The site on tubulin-specific chaperone A from flowering plants (Mesangiospermae) poses a problem of mixed charge. Its helices place arginines and lysines close to acidic side chains, with methionine and tyrosine among them, so a binder group that attracts one residue may repel its neighbour.

Target sequence: MATIRNLKIKSGTCKRIIKELHSYEKEVEREAAKTADMKEKGADPYDLKQQENVLAESRMMIPDCRKRLEASLADLKGTLELHERFTDLPSHVKKA

The binder is an antibody Fv, starting from: VH: EVQLVESGGGLVQPGGSLRLSCAASGFTVNDYRMNWVRQAPGKGLEWVSWIRQGLNKTYYADSVKGRFTISRDNAKNSLSLQMNSLRDEDTAVYYCARLWDGSPYDEIDVWGQGTTVTVSS VL: DIQMTQSPSSVSASVGDRVTITCRASQGDDDELAWYQQKPGKAPKFLIYAASLLASGVPSRFSGSGSGTDFTLTISSLQPEDFATYYCLQDDVKVLTFGGGTKVEIK

In silico complex, binder last:
Amino acid sequence: MATIRNLKIKSGTCKRIIKELHSYEKEVEREAAKTADMKEKGADPYDLKQQENVLAESRMMIPDCRKRLEASLADLKGTLELHERFTDLPSHVKKA
Amino acid sequence: EVQLVESGGGLVQPGGSLRLSCAASGFTVNDYRMNWVRQAPGKGLEWVSWIRQGLNKTYYADSVKGRFTISRDNAKNSLSLQMNSLRDEDTAVYYCARLWDGSPYDEIDVWGQGTTVTVSS
Amino acid sequence: DIQMTQSPSSVSASVGDRVTITCRASQGDDDELAWYQQKPGKAPKFLIYAASLLASGVPSRFSGSGSGTDFTLTISSLQPEDFATYYCLQDDVKVLTFGGGTKVEIK
Repeated sequence: MATIRNLKIKSGTCKRIIKELHSYEKEVEREAAKTADMKEKGADPYDLKQQENVLAESRMMIPDCRKRLEASLADLKGTLELHERFTDLPSHVKKA
Repeated sequence: EVQLVESGGGLVQPGGSLRLSCAASGFTVNDYRMNWVRQAPGKGLEWVSWIRQGLNKTYYADSVKGRFTISRDNAKNSLSLQMNSLRDEDTAVYYCARLWDGSPYDEIDVWGQGTTVTVSS
Repeated sequence: DIQMTQSPSSVSASVGDRVTITCRASQGDDDELAWYQQKPGKAPKFLIYAASLLASGVPSRFSGSGSGTDFTLTISSLQPEDFATYYCLQDDVKVLTFGGGTKVEIK
């Protein structure tokens, strides 16, 4: 009961971080395209610098999400392995 | 004990500015996604802004974008909301709120008591 | 942005009644919804996360269900302390959106 609840929560955590990563990847694509367009059109240097800062902040979300995902996957994997040890019976017991 | 205490509310004229503060105890603010949520008199809850744990990435509700700035001071373990170009519709109780670190779900688990902002002539 | 339509806006009920509150999201494809209870003059109290999981210390008469865009909060047997306003919340990664609230009043 508590182990199944924990597996659901940890699995949900991984799923959420994947959703976050995808969302930030799309944002980075949009902000990079905007920055490239501003450079091509010769935008005001102050406005371009502000946009470059926006892009840089969005880009930092990607490695952050990946690091969190790696940690969450390791935590889920460890929980699954522990659950298997307690519920995985010897093969002769499973064979009738 | 985990606690959030807001301060800095008051009466201000339209077009004015006000800075709200939120002191945290029992946890490190940089480890959590920190939020401001407001509630106008007799109305429902409205999310205002959050700042990402460990980073400076911020997001704002459309109603306040360009006028409000959320920030975090790790040395003081505090959250702030700078409010500029205030309008009558910004009148509300403002809550500081912690979103659970590592939870994938919409889980604001700690709320402050709120501080009242009144924008009136 | 996601719009959350919460209904009814109010309900008048007696102690012991079953009360059902709904939220509909304009967009959504999973169970990322929370429910909050707020009493007058107080900050909101966390009730339910992941659409259906009770927060610590929440009585079992509270339950949540739904996924995607349609979600419900049910109080199976209303108690005097349950008279409050209830809000749903959806986190769409960047933006949080509350429902309009449902005020549960004693009849």

All structures and binding effects here come from a model's assessment of the interface in silico, and none is measured. Numbering is sequential along each chain and follows no antibody scheme. Binder residues are marked heavy or light, and unmarked residues belong to the target.

## Variant 1: heavy 52 and 105

The first replacements are heavy Arg52 to Gln in CDR-H2 and heavy Tyr105 to Pro in CDR-H3. The arginine lies against Met61 and forms salt bridges with Glu20 and Asp64, but sits near the positive Arg68. The tyrosine rests on Gly12.

The variant outperforms the starting design in silico and becomes the current lead. The glutamine keeps the Met61 contact and hydrogen bonds to Asp64, while the proline only grazes Thr13. Heavy Trp50 now meets Met61, and heavy Arg33 pairs with Glu20. A neutral polar group may suit this patch of mixed charge, though the effects of the two replacements cannot be separated.

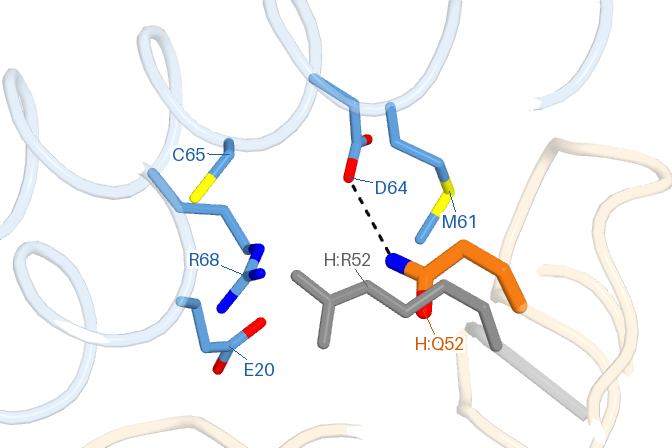
Heavy Arg52 to Gln, with the old side chain in gray, the new one in orange, and target Glu20, Met61, Asp64 and Arg68 in blue. The close-ups each come from a single predicted structure, whose polar contacts are dashed; the text goes by what most predictions agree on, which may be fewer bonds.

## Variant 2: heavy 50

Heavy Trp50 to Met exchanges the CDR-H2 ring that touches Met61 for a flexible chain. This underperforms the current lead. The new methionine finds no stable partner, and the hydrogen bond from heavy Gln52 to Asp64 disappears. Hydrophobic character alone seems insufficient without the reach of the indole.

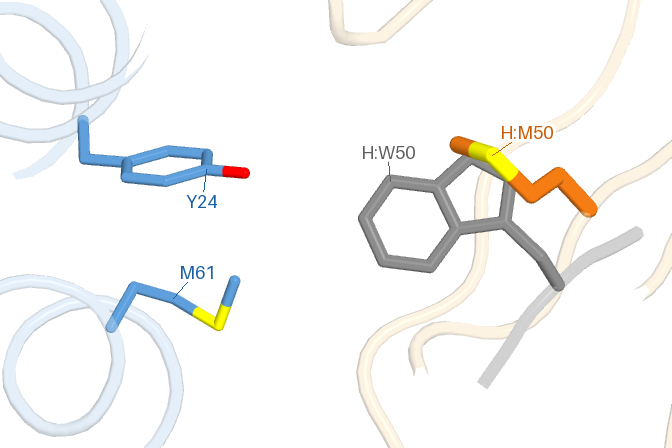
Heavy Trp50 to Met, shown with Tyr24 and Met61.

## Variant 3: light 93

Light Val93 to Asp alters a CDR-L3 residue nestled among Lys19, Glu20 and Tyr24. In silico, it underperforms by a wide margin. The binder shifts on the target, and the aspartate instead engages Ser23 and Arg30. A carboxylate is probably unwelcome in the valine's place, where it would have to shed water beside the negative Glu20.

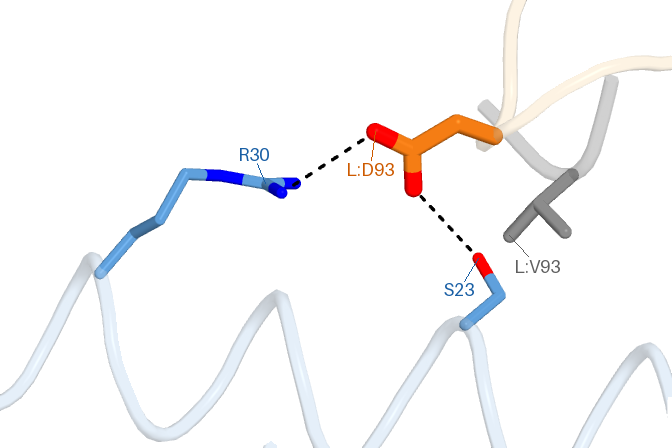
Light Val93 to Asp near Ser23 and Arg30, with the old binder superimposed on the new pose.

## Variant 4: heavy 57

Heavy Lys57 to Arg keeps a positive charge in CDR-H2. The lysine forms a salt bridge with Glu27, hydrogen bonds to Ser58 and runs alongside Glu57 and Met61.

The variant greatly underperforms the current lead. Arginine retains Glu27 and Met61 but lets go of Glu57 and Ser58, and heavy Trp50 parts from Met61. The broad guanidinium group may fit poorly in a space that accommodates lysine's compact tip.

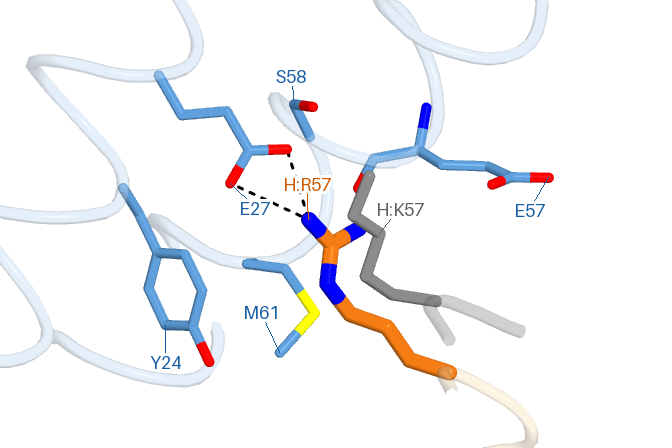
Heavy Lys57 to Arg among Glu27, Glu57, Ser58 and Met61.

## Variant 5: heavy 57 and light 53

Heavy Lys57 to Arg, at the Glu27 salt bridge, now comes with light Leu53 to Asp in CDR-L2, where the leucine touches Arg5 and Ile9. The pair also underperforms severely.

The aspartate adds a salt bridge to Arg5, and the arginine keeps the Ser58 hydrogen bond this time, so loss of that bond cannot be the whole explanation. Heavy Trp50 again leaves Met61, which suggests that arginine disturbs the surrounding fit.

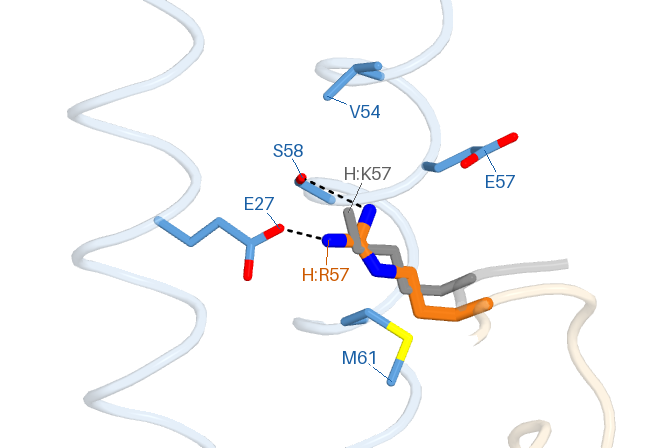
Heavy Lys57 to Arg, drawn with Glu27, Val54, Glu57, Ser58 and Met61.

## Variant 6: light 32

Light Glu32 to Tyr changes a CDR-L1 residue that only brushes Gly12 in the current lead. This single replacement outperforms in silico and is carried forward.

The tyrosine lies against Arg16. An aromatic ring offers arginine a broad surface and possibly a cation–π interaction. That appears to outweigh losses elsewhere, including the salt bridge from heavy Arg33 to Glu20.

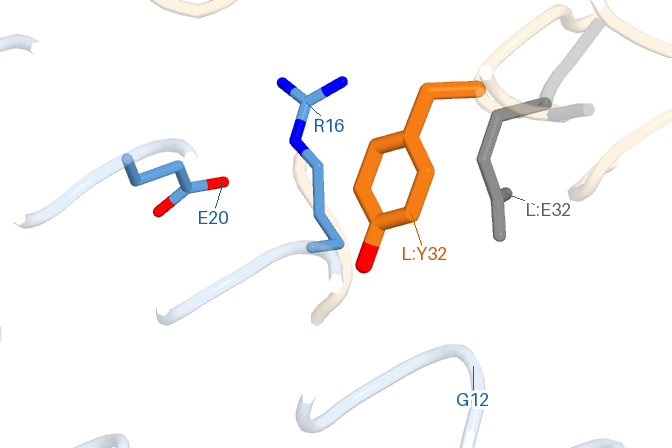
Light Glu32 to Tyr beside Gly12, Arg16 and Glu20.

## Variant 7: heavy 53 and 107

Heavy Gln53 to Arg is combined with heavy Glu107 to Ser. The glutamine, in CDR-H2, makes marginal contact with Asp64, and the glutamate, in CDR-H3, has no lasting target contact. Together the replacements outperform the current lead, and both are kept.

The arginine forms a salt bridge with Asp64 despite the nearby Arg68. The serine stays off the target, but heavy Asp101 and heavy Gly102 gain backbone hydrogen bonds to Arg68. The benefit could come from the new ion pair, from a resettled CDR-H3, or from both.

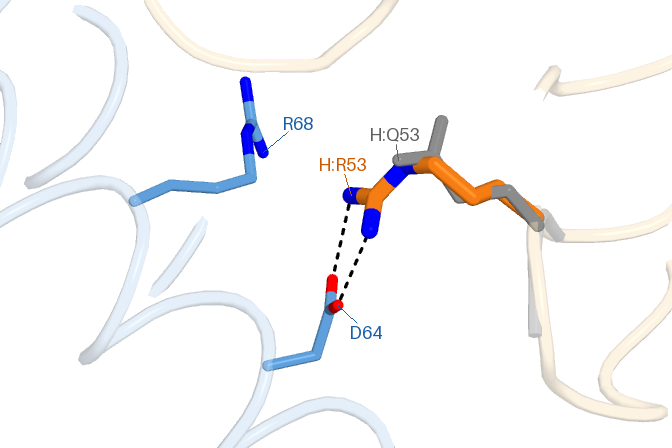
Heavy Gln53 to Arg, shown with Asp64 and Arg68.

## Variant 8: heavy 50

Heavy Trp50 to Phe puts a smaller aromatic ring at the Met61 contact. The result underperforms the current lead. Like methionine, phenylalanine has no consistent hold on the target, and heavy Tyr59 also comes away from Tyr24. The size and shape of tryptophan probably matter more than aromaticity alone.

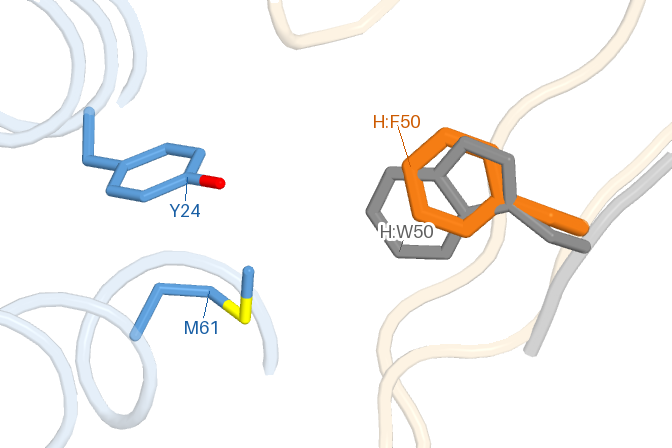
Heavy Trp50 to Phe, with Tyr24 and Met61.

## Variant 9: heavy 59 and light 32

The replacements are heavy Tyr59 to His and light Tyr32 to Trp. The heavy tyrosine leans on Tyr24 and Glu27 and hydrogen bonds to the latter, while the light one covers Arg16. The variant performs about level with the current lead and is not adopted.

Histidine hydrogen bonds to Tyr24, and tryptophan spans Thr13 and Arg16. Heavy Trp50 loses Met61 here without a net penalty, so gains and losses may be cancelling.

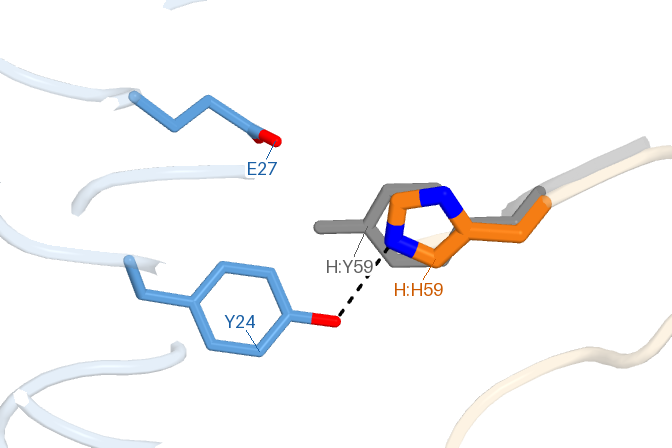
Heavy Tyr59 to His next to Tyr24 and Glu27.

## Variant 10: heavy 57 and light 32

Heavy Lys57 to Arg is paired with light Tyr32 to Glu, changing both the lysine between Glu27 and Ser58 and the ring on Arg16. This combination heavily underperforms in silico.

The new side chains keep most of the old partners, so their direct contacts explain little. Around them, heavy Trp50 loses Met61, heavy Gln52 loses its bond to Asp64, and heavy Tyr59 loses Tyr24. A disturbed CDR-H2 probably adds to the cost of undoing variant 6.

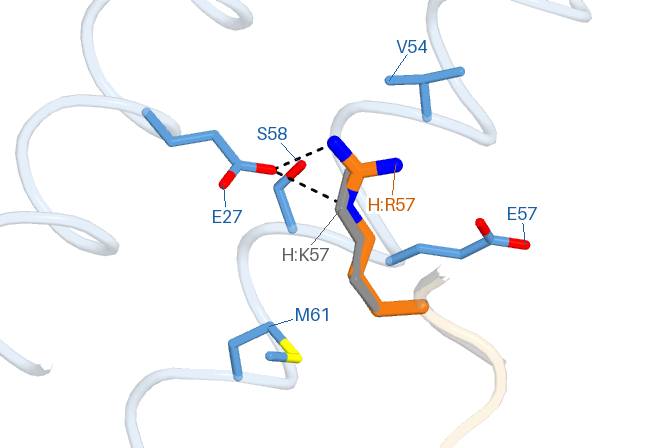
Heavy Lys57 to Arg amid Glu27, Val54, Glu57, Ser58 and Met61.

## Variant 11: light 32 and 53

Light Tyr32 to Trp and light Leu53 to Tyr enlarge the residues touching Arg16 and Ile9, respectively. Computed performance is essentially unchanged, and the current lead stands.

Tryptophan covers Gly12, Thr13 and Arg16, while the new tyrosine contacts Arg5 and Ile9 and bonds to the Arg5 backbone. Meanwhile, CDR-H3 gives up hydrogen bonds to Arg68 and Ser72, which may offset the wider reach of the light chain.

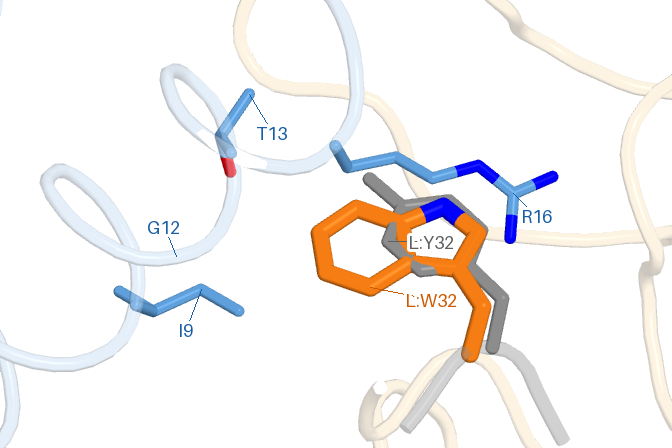
Light Tyr32 to Trp, drawn with Ile9, Gly12, Thr13 and Arg16.

## Variant 12: light 92 and 94

Light Asp92 to Tyr and light Lys94 to Met remove opposite charges from CDR-L3. The aspartate pairs with Lys19. The lysine pairs with Glu27 and touches Ser23 and Tyr24, but lies near Arg30. The variant roughly matches the current lead, and neither replacement is kept.

Tyrosine makes no persistent contact, whereas methionine lies along Ser23, Tyr24 and Glu27. That packing, with relief from the Arg30 repulsion, may compensate for the lost salt bridges.

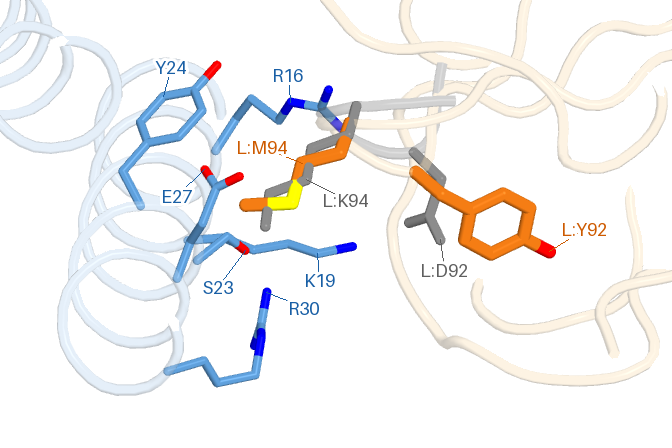
Light Lys94 to Met and light Asp92 to Tyr, with Lys19, Ser23, Tyr24, Glu27 and Arg30.

## Variant 13: heavy 103

Heavy Ser103 to Thr adds a methyl group to a CDR-H3 residue that hydrogen bonds to the side chain and backbone of Ser72. There is no clear difference in silico, so serine stays. Threonine bonds to the Arg68 backbone and rests against Ala71 and Ser72, apparently an even trade.

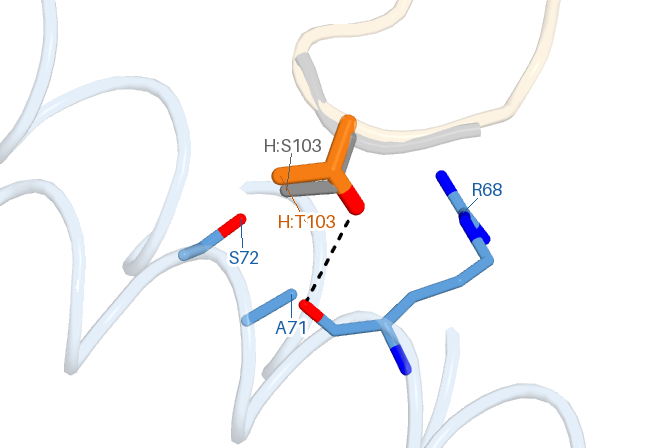
Heavy Ser103 to Thr beside Arg68, Ala71 and Ser72.

## Variant 14: heavy 50 and 52

Heavy Trp50 to Tyr and heavy Gln52 to Asn shrink side chains that both touch Met61, the glutamine also bonding to Asp64. The pair underperforms the current lead.

Tyrosine does not settle on the target, and asparagine keeps Met61 without the Asp64 bond. Shorter reach is a plausible cause at either position, and it agrees with the other replacements of heavy Trp50.

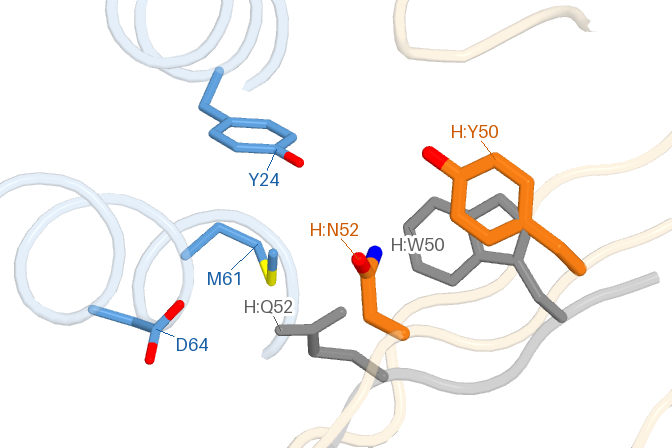
Heavy Gln52 to Asn and heavy Trp50 to Tyr, shown with Tyr24, Met61 and Asp64.

## Variant 15: heavy 52 and light 32

Heavy Gln52 to His changes the contact with Met61 and Asp64, and light Tyr32 to Asp changes the one with Arg16. In silico, the variant underperforms.

Histidine preserves the glutamine's partners, and aspartate gains a salt bridge to Arg16, but heavy Trp50 slips off Met61. An ion pair may be worth less than a ring at Arg16, although the histidine could share the blame.

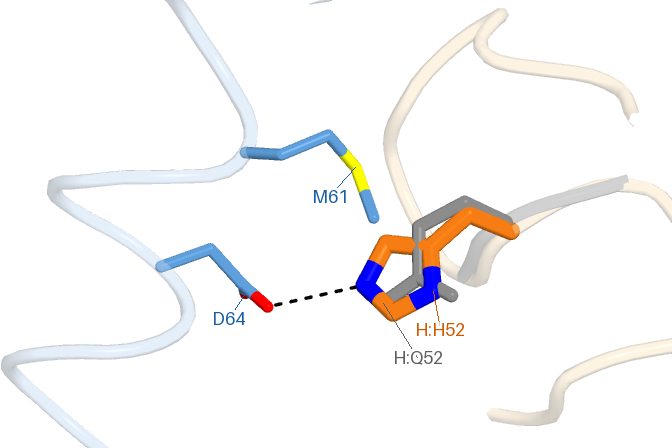
Heavy Gln52 to His next to Met61 and Asp64.

## Variant 16: light 30 and 32

Light Asp30 to Glu accompanies light Tyr32 to Asp in CDR-L1. The original aspartate forms salt bridges with Arg16 and Lys19, and the tyrosine lies on Arg16. These replacements underperform the current lead.

The longer glutamate loses its hold on the target, and the new aspartate touches Arg16 without a salt bridge. Placement of the acids seems to count for more than total negative charge, though the missing ring may also contribute.

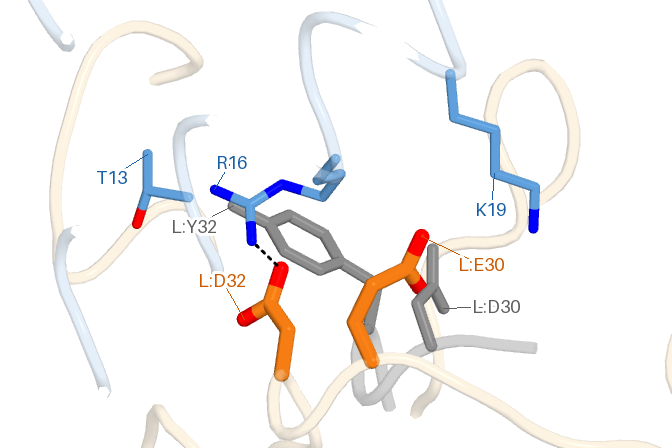
Light Asp30 to Glu and light Tyr32 to Asp, with Thr13, Arg16 and Lys19.

## Variant 17: heavy 55 and light 32

Heavy Leu55 to Val shortens a CDR-H2 residue spanning Met60 and Met61, while light Tyr32 to Asp removes the ring from Arg16. The combination underperforms in silico.

Valine reaches only Met60, aspartate pairs with Arg16, and heavy Gln52 loses its bond to Asp64. Poorer coverage of Met61 may matter, but every variant carrying light Asp32 underperforms, so the valine's share is uncertain.

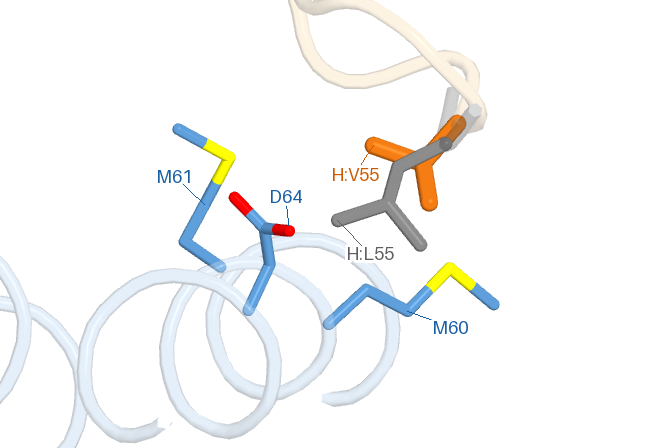
Heavy Leu55 to Val near Met60, Met61 and Asp64.

## Variant 18: heavy 57

Heavy Lys57 to Asp reverses the charge of the residue that links Glu27 with Glu57, Ser58 and Met61. It underperforms the current lead.

The aspartate loses those contacts and sits near the negative Glu27, while heavy Trp50 and heavy Tyr59 come away from Met61 and Tyr24. Repulsion and short reach are the likely causes. Since the arginine variants fall further behind their leads, shape appears to matter here as well as charge.

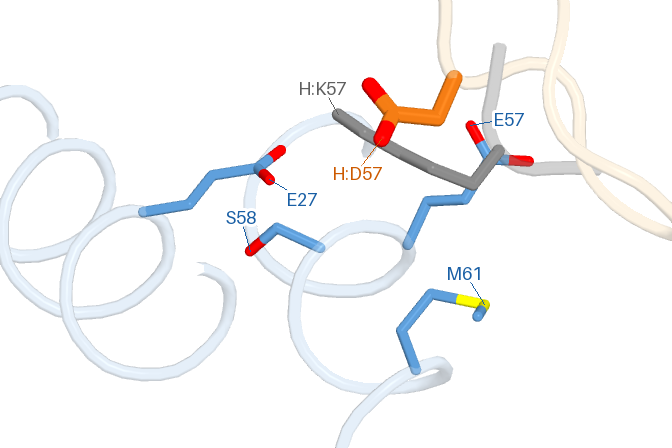
Heavy Lys57 to Asp, drawn with Glu27, Glu57, Ser58 and Met61.

## The resulting design

Variant 7 is the best design overall. It carries heavy Arg52 to Gln, heavy Gln53 to Arg, heavy Tyr105 to Pro, heavy Glu107 to Ser and light Glu32 to Tyr. It far outperforms the starting design in silico, and its interface is predicted with confidence.

Final sequence: VH: EVQLVESGGGLVQPGGSLRLSCAASGFTVNDYRMNWVRQAPGKGLEWVSWIQRGLNKTYYADSVKGRFTISRDNAKNSLSLQMNSLRDEDTAVYYCARLWDGSPPDSIDVWGQGTTVTVSS VL: DIQMTQSPSSVSASVGDRVTITCRASQGDDDYLAWYQQKPGKAPKFLIYAASLLASGVPSRFSGSGSGTDFTLTISSLQPEDFATYYCLQDDVKVLTFGGGTKVEIK

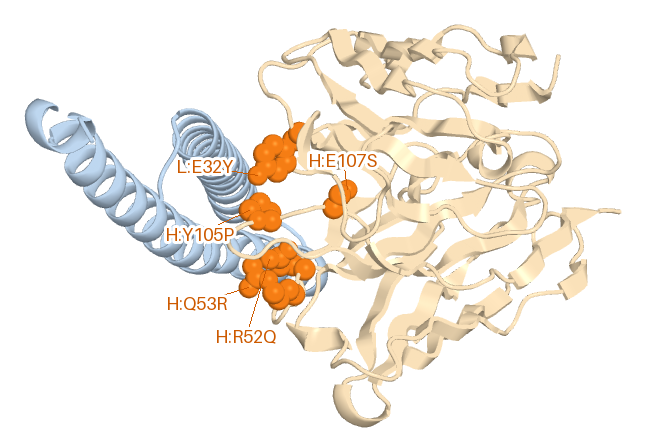
The final complex, with the target in pale blue, the binder in pale orange and the side chains that differ from the start as orange spheres.

## What this target wants

The predictions favor a closely fitted CDR-H2 around Met61, with a large indole at heavy 50 and a slender, positive lysine at heavy 57 reaching Glu27 and Ser58. Neutral heavy Gln52 and positive heavy Arg53 engage Asp64, and heavy Leu55 covers the methionines, although the evidence for these three comes only from paired replacements.

On the light chain, the predictions favor an aromatic ring at light 32 against Arg16 and a nonpolar valine at light 93. Aspartates, including light Asp30 and light Asp91, meet the basic patch of Arg16 and Lys19. There appears to be more latitude at heavy 59, heavy 103, light 53, light 92 and light 94.

The changes to avoid, by these predictions, are smaller residues at heavy 50, arginine or aspartate at heavy 57, and acids at light 32 or light 93. Despite the charged surface, an added salt bridge does not reliably improve predicted binding, particularly when it comes at the cost of close packing.